Mutating a nanobody against a polymerase beta nucleotidyltransferase domain

The target is a polymerase beta nucleotidyltransferase domain-containing protein from the Patescibacteria group.

Target sequence: MIKRKYLKEITKTICRIQPNKNAQFFIYGSSLIKKRFGDVDLGIMGDVKKVDIIKLKEEFTNSTLPYFVDVVNFNTASKAFKENVFNKKIVWIKP

Starting nanobody, numbered sequentially along the chain: DVQLVESGGGLVQPGGSLRLSCAASESISSFPGLAWYRQGPGEQRELVAVIIGRTTTFYADSVKGRFTISRDNAKNMVYLLMSNLRPEDTAVYYCNRGGEGPWGQGTQVTVSS

Computed backbone of the complex, before any changes:
């Protein structure tokens, strides 16, 4: 399970890139379920610019977070992948 | 601590229509995503439809083209308009914020001749 302080840091990072108001962000995957995990999966959907994804990946790479943050654009993800993700626990991030 | 209360279920013939409603105890305008799930007899709960923000929607293949999810933030309501219903749509339907608890009682939909 990802700790609240790290969720807050991820939220701050998203706010810094000033995403479009219609862009939506959420955490999914093992960081919400397992006690030990290496990656945090961050999904992005809605009105998302490619440049914002690049900026966000760069911000997380340079951060002090103890995890790799895997940034995934759900607008281009397969339907089967999205269905599997939304069938499980997710946590919405409101920047 | 958001309470979500489902209603509008019932018995309907194949090919019929129903509109399910989900009333929230708090303002839903702050919720990025809202979803409908269903659980048939002896089955696990499965995703039916998701609405993200105001207009982005996603549907399970089994209901695509037949069901429509919508939200009315002013009324604090989420809807599922179901048309061309089939016996396999028989289930208890739930609304939720993305698969997180707590779950409501749900509303039973039974499609039978």
């Amino acid at each position: 399970m990802i700790k609240r302080k790290y969720l807050k840091e991820i939220t701050k990072t998203i706010c810094r890139i000033q995403p479009n108001k219609n862009a939506q962000f959420f955490i999914y995957g093992s960081s919400l379920i397992k006690k030990r995990f290496g990656d945090v999966d961050l999904g992005i959907m809605g009105d998302v610019k490619k440049v914002d994804i690049i900026k966000l990946k760069e911000e997380f790479t340079n951060s002090t977070l103890p995890y790799f943050v895997d940034v995934v654009n759900f607008n281009t993800a397969s339907k089967a992948f999205k269905e599997n993700v939304f069938n499980k626990k997710i946590v919405w991030i409101k920047p | 601590d958001v309470q979500l209360v489902e209603s509008g279920g019932g018995l309907v013939q194949p090919g019929g229509s129903l509109r399910l409603s989900c009333a929230a105890s708090e303002s839903i305008s702050s919720f990025p995503g809202l979803a409908w799930y269903r659980q048939g007899p002896g089955e696990q709960r499965e995703l039916v439809a998701v609405i993200i923000g105001r207009t982005t929607t996603f549907y399970a293949d089994s209901v695509k083209g037949r069901f429509t999810i919508s939200r009315d933030n002013a009324k604090n309501m989420v809807y599922l308009l179901m048309s061309n219903l089939r016996p396999e749509d028989t289930a208890v339907y739930y609304c939720n914020r993305g698969g997180e608890g707590p779950w409501g009682q749900g509303t039973q939909v039974t499609v039978s001749s």

All structures and outcomes here are computed by a structural model, so they are plausible predictions that no measurement has verified.

Variant 1. S30T+Y59W+R97K is about level with the starting nanobody by the score. These conservative mutations, one in each CDR, keep a hydroxyl, an aromatic ring and a positive charge, respectively. Neither sequence settles into a reliable placement on the target, so there are no contacts to compare. The start remains the working design.

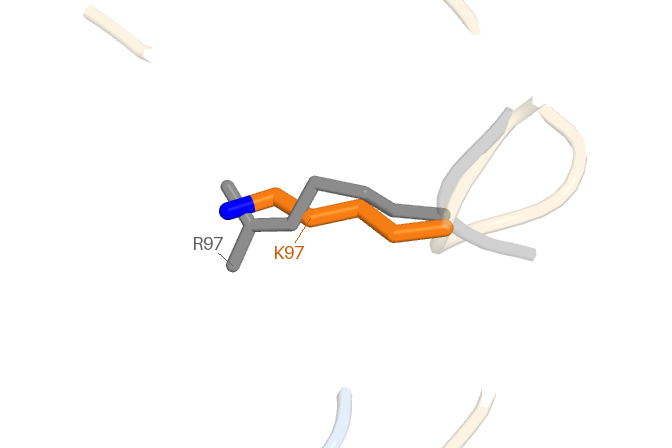
R97K, with no target residue near enough to draw; close-ups show the old side chain in gray, the new one in orange and target residues in blue. The close-ups each come from a single predicted structure, whose polar contacts are dashed; the text counts only contacts that most of the models share.

Variant 2. S30E+I52Y+G53T is inferior by the score and is dropped. It adds a negative charge to CDR1 and enlarges two neighbors in CDR2. The placement stays uncertain, so contacts cannot explain the decline.

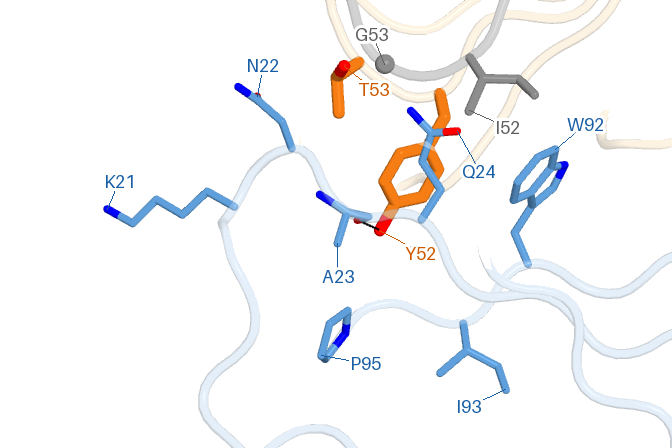
I52Y and G53T, with target residues including N22, Q24, W92 and I93.

Variant 3. With G33H+Y59L, the score again rates the variant inferior. A CDR1 glycine gains a ring while a CDR2 tyrosine loses one. There is still no dependable model of the complex to say which matters, and the start stays.

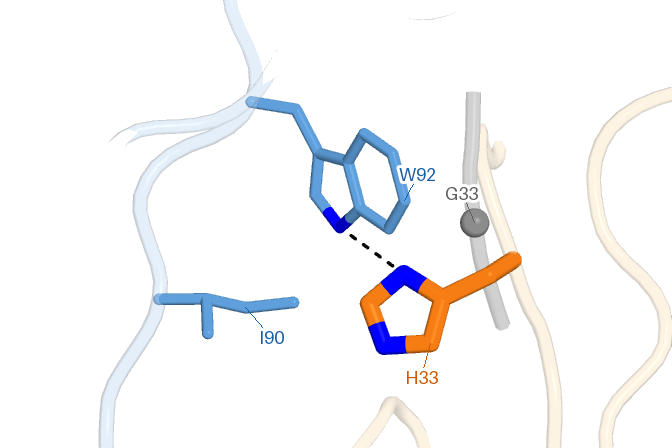
G33H, with target I90 and W92.

Variant 4. R54E+G98F is superior by the score and becomes the working design. A defined interface now appears. In CDR3, F98 lies against target F86, I90 and W92, and its backbone hydrogen-bonds to that of I90. Covering this hydrophobic patch with a ring plausibly anchors the nanobody. E54 in CDR2 makes no consistent contact, but reversing its charge could suit such a lysine-rich target, so neither mutation gets sole credit.

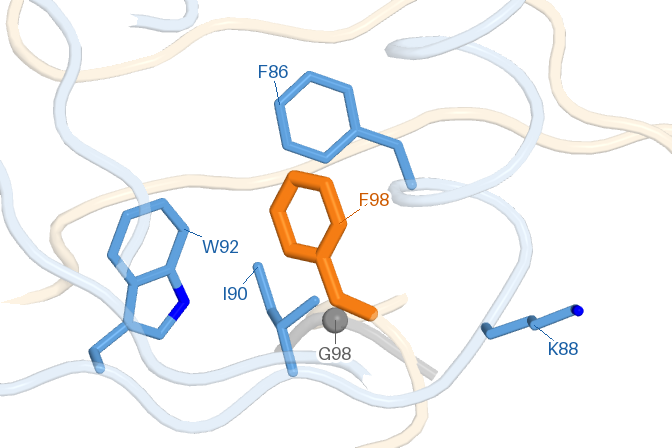
G98F, with target F86, K88, I90 and W92.

Variant 5. S30G+T56I+F98S comes out superior by the score, and all three mutations carry forward. Position 30 only grazes target K94, before and after. In CDR2, I56 keeps the threonine's contact with target M45 and adds G46, offering a more hydrophobic partner for the methionine. S98 gives up target F86, W92 and the backbone bond to I90, and rests against K89 and I90.

Meanwhile, the rest of CDR3 engages: R97 gains a backbone hydrogen bond with target W92, G99 pairs its backbone with that of target K88, and E100 meets target K89. My inference is that the smaller residue lets the loop settle differently, trading one large contact for several distributed ones.

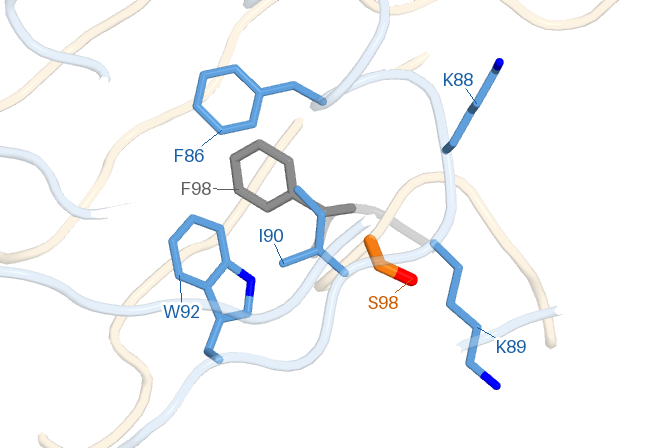
F98S, with target F86, K88, K89, I90 and W92.

Variant 6. By the score, G33S+R97Y+G99S is far inferior, and the working design stands. Beforehand, G33 brushes target W92, while R97 and G99 make backbone hydrogen bonds with target W92 and K88. Afterward, the model cannot place the nanobody reliably. Side chains can alter a loop's shape even where the backbone does the bonding, but any of the three could be responsible.

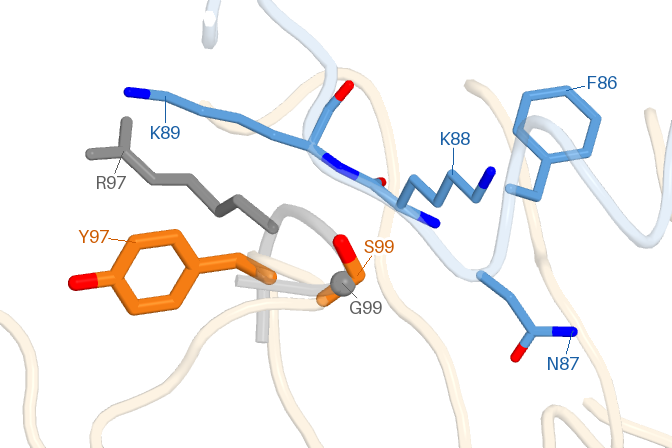
G99S and R97Y, with target F86, N87, K88 and K89.

Variant 7. S98V+G99Y also proves far inferior by the score and is discarded. V98 reaches target F86, I90 and W92, which looks attractive in isolation. However, Y99 loses the glycine's backbone bond to target K88 and only skims K88, K89 and I90. R97 loses its bond with target W92, and framework L47 leaves target E83. The extra hydrophobic contact seems to come at the expense of the loop's overall fit.

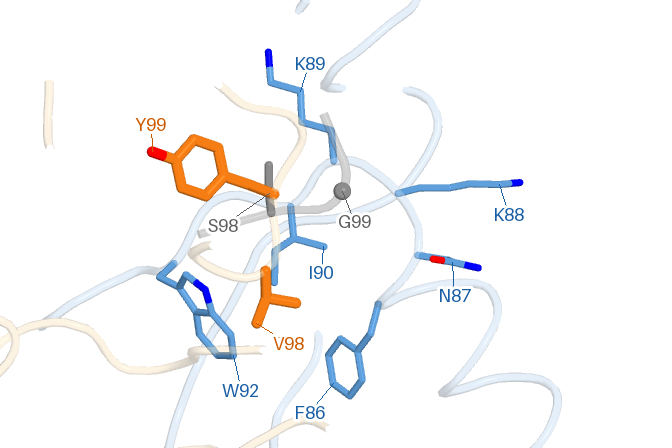
S98V and G99Y, with the target stretch F86 to I90 and W92.

Variant 8. For S98F+G99Y, the result is far inferior by the score, so nothing carries forward. The contacts of S98 with target K89 and I90, and of G99 with K88, give way to an uncertain placement. F98 belongs to an improvement in variant 4, so context evidently matters. Two adjacent rings may be too much for this short loop.

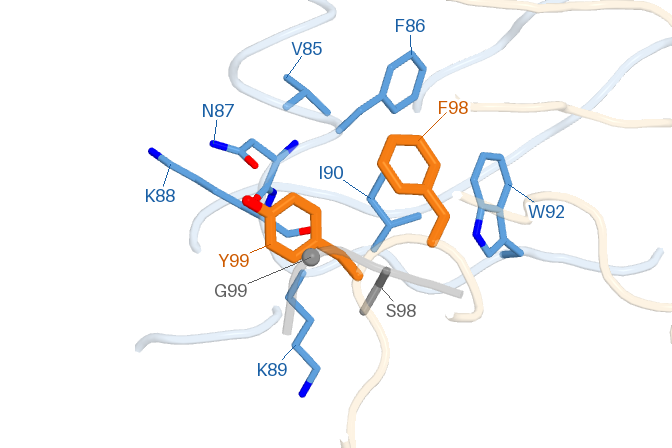
G99Y and S98F laid onto the earlier design's pose, with target V85 to I90 and W92.

Variant 9. I52A+G99Y is superior by the score and takes over as the working design. In CDR2, A52 keeps the isoleucine's contacts with target Q24, M45 and W92 but releases F86. Y99 exchanges the backbone bond to target K88 for packing against N87 and K88. Elsewhere, V50 reaches target W92, framework D61 gains a backbone hydrogen bond with target E83, and E100 forms a salt bridge with target K89. In return, Y37 loses its hydrogen bond to the backbone of target F86, and L47 stops packing against target E83 and N87.

Trimming position 52 may let the nanobody shift enough to accommodate the tyrosine. Alternatively, the trouble in variants 7 and 8 may lie mainly at position 98, which here stays serine.

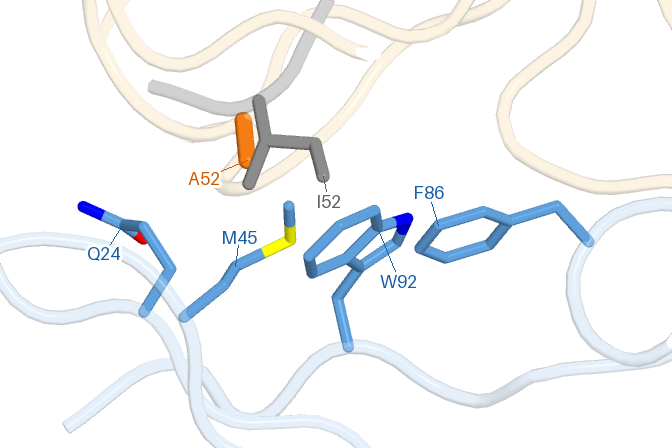
I52A, with target Q24, M45, F86 and W92.

Variant 10. The score puts G30R+V50K+G53A far below the working design, which is kept. The two glycines have only glancing contacts, G30 with target K94 and G53 with target Q24, whereas V50 sits against target F86 and W92. The variant has no reliable placement. Burying a lysine's charge against those rings is a likely cost, though an arginine near target K94 could also hurt.

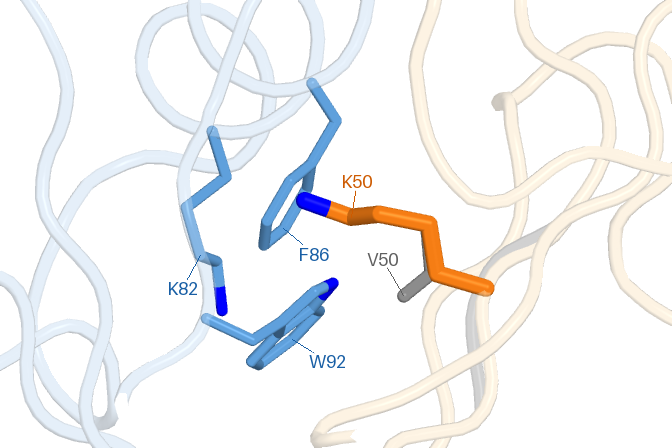
V50K laid onto the earlier design's pose, with target K82, F86 and W92.

Variant 11. P32K+R97H is inferior by the score and is set aside. In CDR1, K32 touches target W92 and K94 as proline does, but it is more flexible and brings a positive charge near another. H97 loses the backbone bond with target W92 and makes only faint contact with I90 and W92. Y37 regains its bond to the backbone of target F86, apparently without making up the difference.

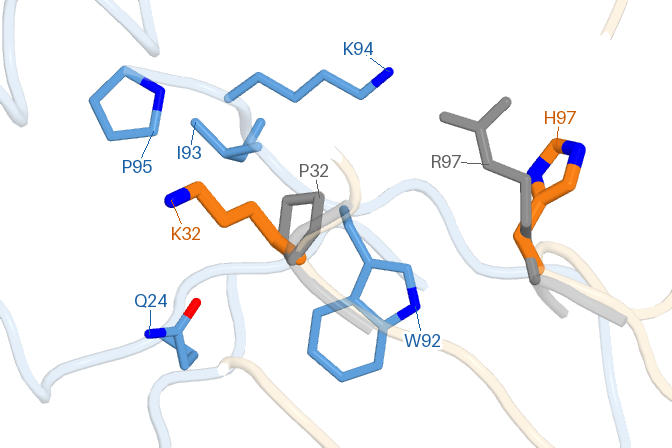
P32K and R97H, with target Q24, W92, I93, K94 and P95.

Variant 12. G33A+T55G turns out far inferior by the score, leaving the working design unchanged. Position 55 in CDR2 has no stable target contact either way. A33 presses on target W92 where glycine only brushes it, and Y37 again bonds to the backbone of target F86, but R97 loses its bond with W92. Even a methyl group may crowd this spot, although the new glycine could also loosen CDR2.

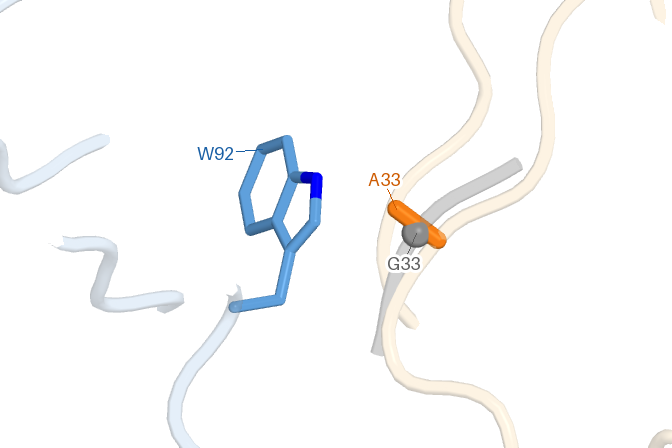
G33A, with target W92.

Variant 13. A52W+F58Y+E100Q is rejected as far inferior by the score. It alters three contact points: A52 against target Q24, M45 and W92; F58 along the target helix at K79, K82, E83 and F86; and E100 at target K89. No trustworthy placement remains. Tryptophan may overfill the space at 52 and glutamine cannot form the salt bridge, but their effects cannot be separated from that of the added hydroxyl at 58.

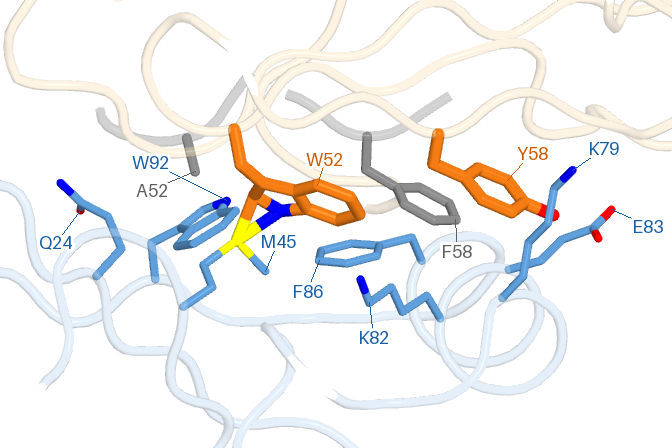
F58Y and A52W, with target residues including Q24, M45, K82, F86 and W92.

Variant 14. Judged by the score, G33A+S98T is far inferior, and neither mutation is kept. A33 again meets target W92, while T98 leaves target I90 to pack against and hydrogen-bond with W92. Three other contacts disappear: V50 with target W92, F58 with target K79, and the R97 backbone bond with W92. That bond is lost in both G33A variants, which points toward crowding by the alanine without proving it.

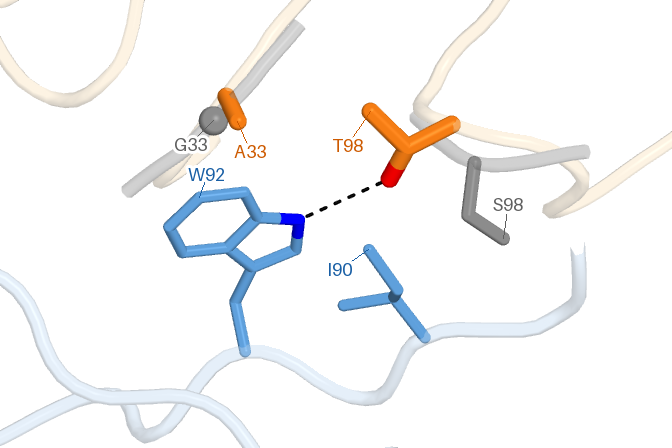
S98T and G33A, with target I90 and W92.

Variant 15. P32W+S98V+Y99A ranks far inferior by the score and is not adopted. It replaces the residues resting on target W92 and K94 (P32), I90 (S98), and N87 and K88 (Y99). The model finds no dependable placement, so added bulk at 32 or 98 and the missing ring at 99 all remain suspects.

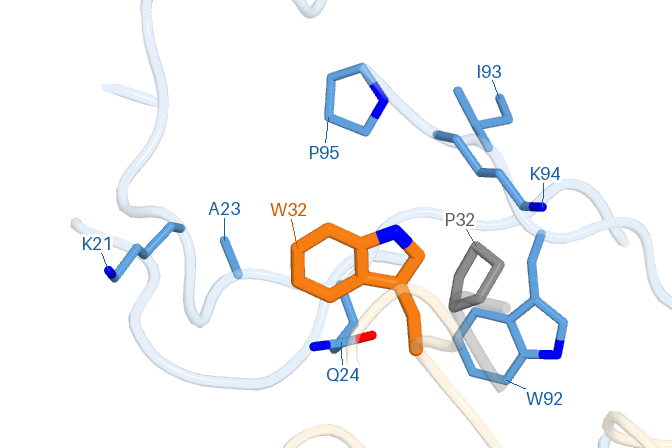
P32W, with target residues including Q24, W92, I93 and K94.

Variant 16. P32H+R97N is inferior by the score, so the working design holds. H32 keeps the contacts with target W92 and K94 and adds a hydrogen bond to K94. N97 retains the backbone bond with target W92, and S98 gains one with target I90. These contacts do not explain the decline; losing proline's rigidity is one possibility.

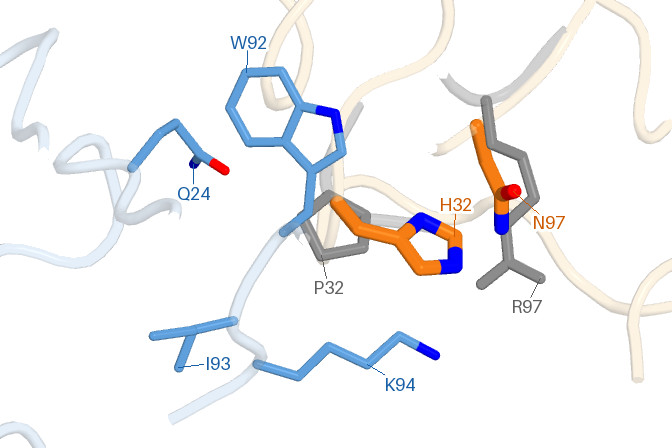
P32H and R97N, with target Q24, W92, I93 and K94.

The best design overall is variant 9, which differs from the start by S30G+I52A+R54E+T56I+G98S+G99Y. It is far superior to the start by the score, although its predicted interface is only moderately confident.

Final sequence: DVQLVESGGGLVQPGGSLRLSCAASESISGFPGLAWYRQGPGEQRELVAVIAGETITFYADSVKGRFTISRDNAKNMVYLLMSNLRPEDTAVYYCNRSYEGPWGQGTQVTVSS

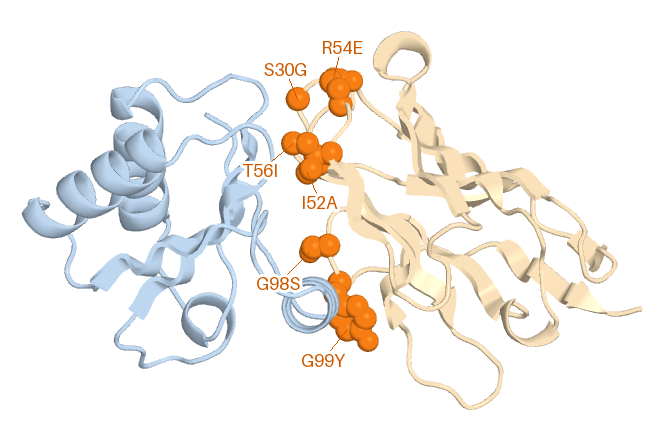
The final complex, with the target in pale blue, the nanobody in pale orange and the side chains that differ from the start as orange spheres.

For this target, the predictions favor compact nonpolar side chains around its F86, W92 and M45. On the nanobody, that means P32 and V50 against W92, a small A52 beside Q24 and M45, and I56 over M45 and G46. The ring of F58 and the side chain of L47 cover the target helix around F86. Acidic residues suit the flanking lysines, with D61 pairing with target K79 and E100 with target K89, while the nanobody's K64 remains a possible source of repulsion near K79. In CDR3, the favored arrangement is R97 with its backbone bond to target W92, a small S98 on target I90, and Y99 over target N87 and K88, in combination with A52.

The predictions argue against any side chain at nanobody position 33, large rings at 52, a charge at 50, replacing P32, and enlarging 98 once the rest of CDR3 is engaged. Each warning rests on variants with several mutations, so treat it as a tendency. Across them, preserving the fit of the whole interface appears to matter more than adding a contact at one position.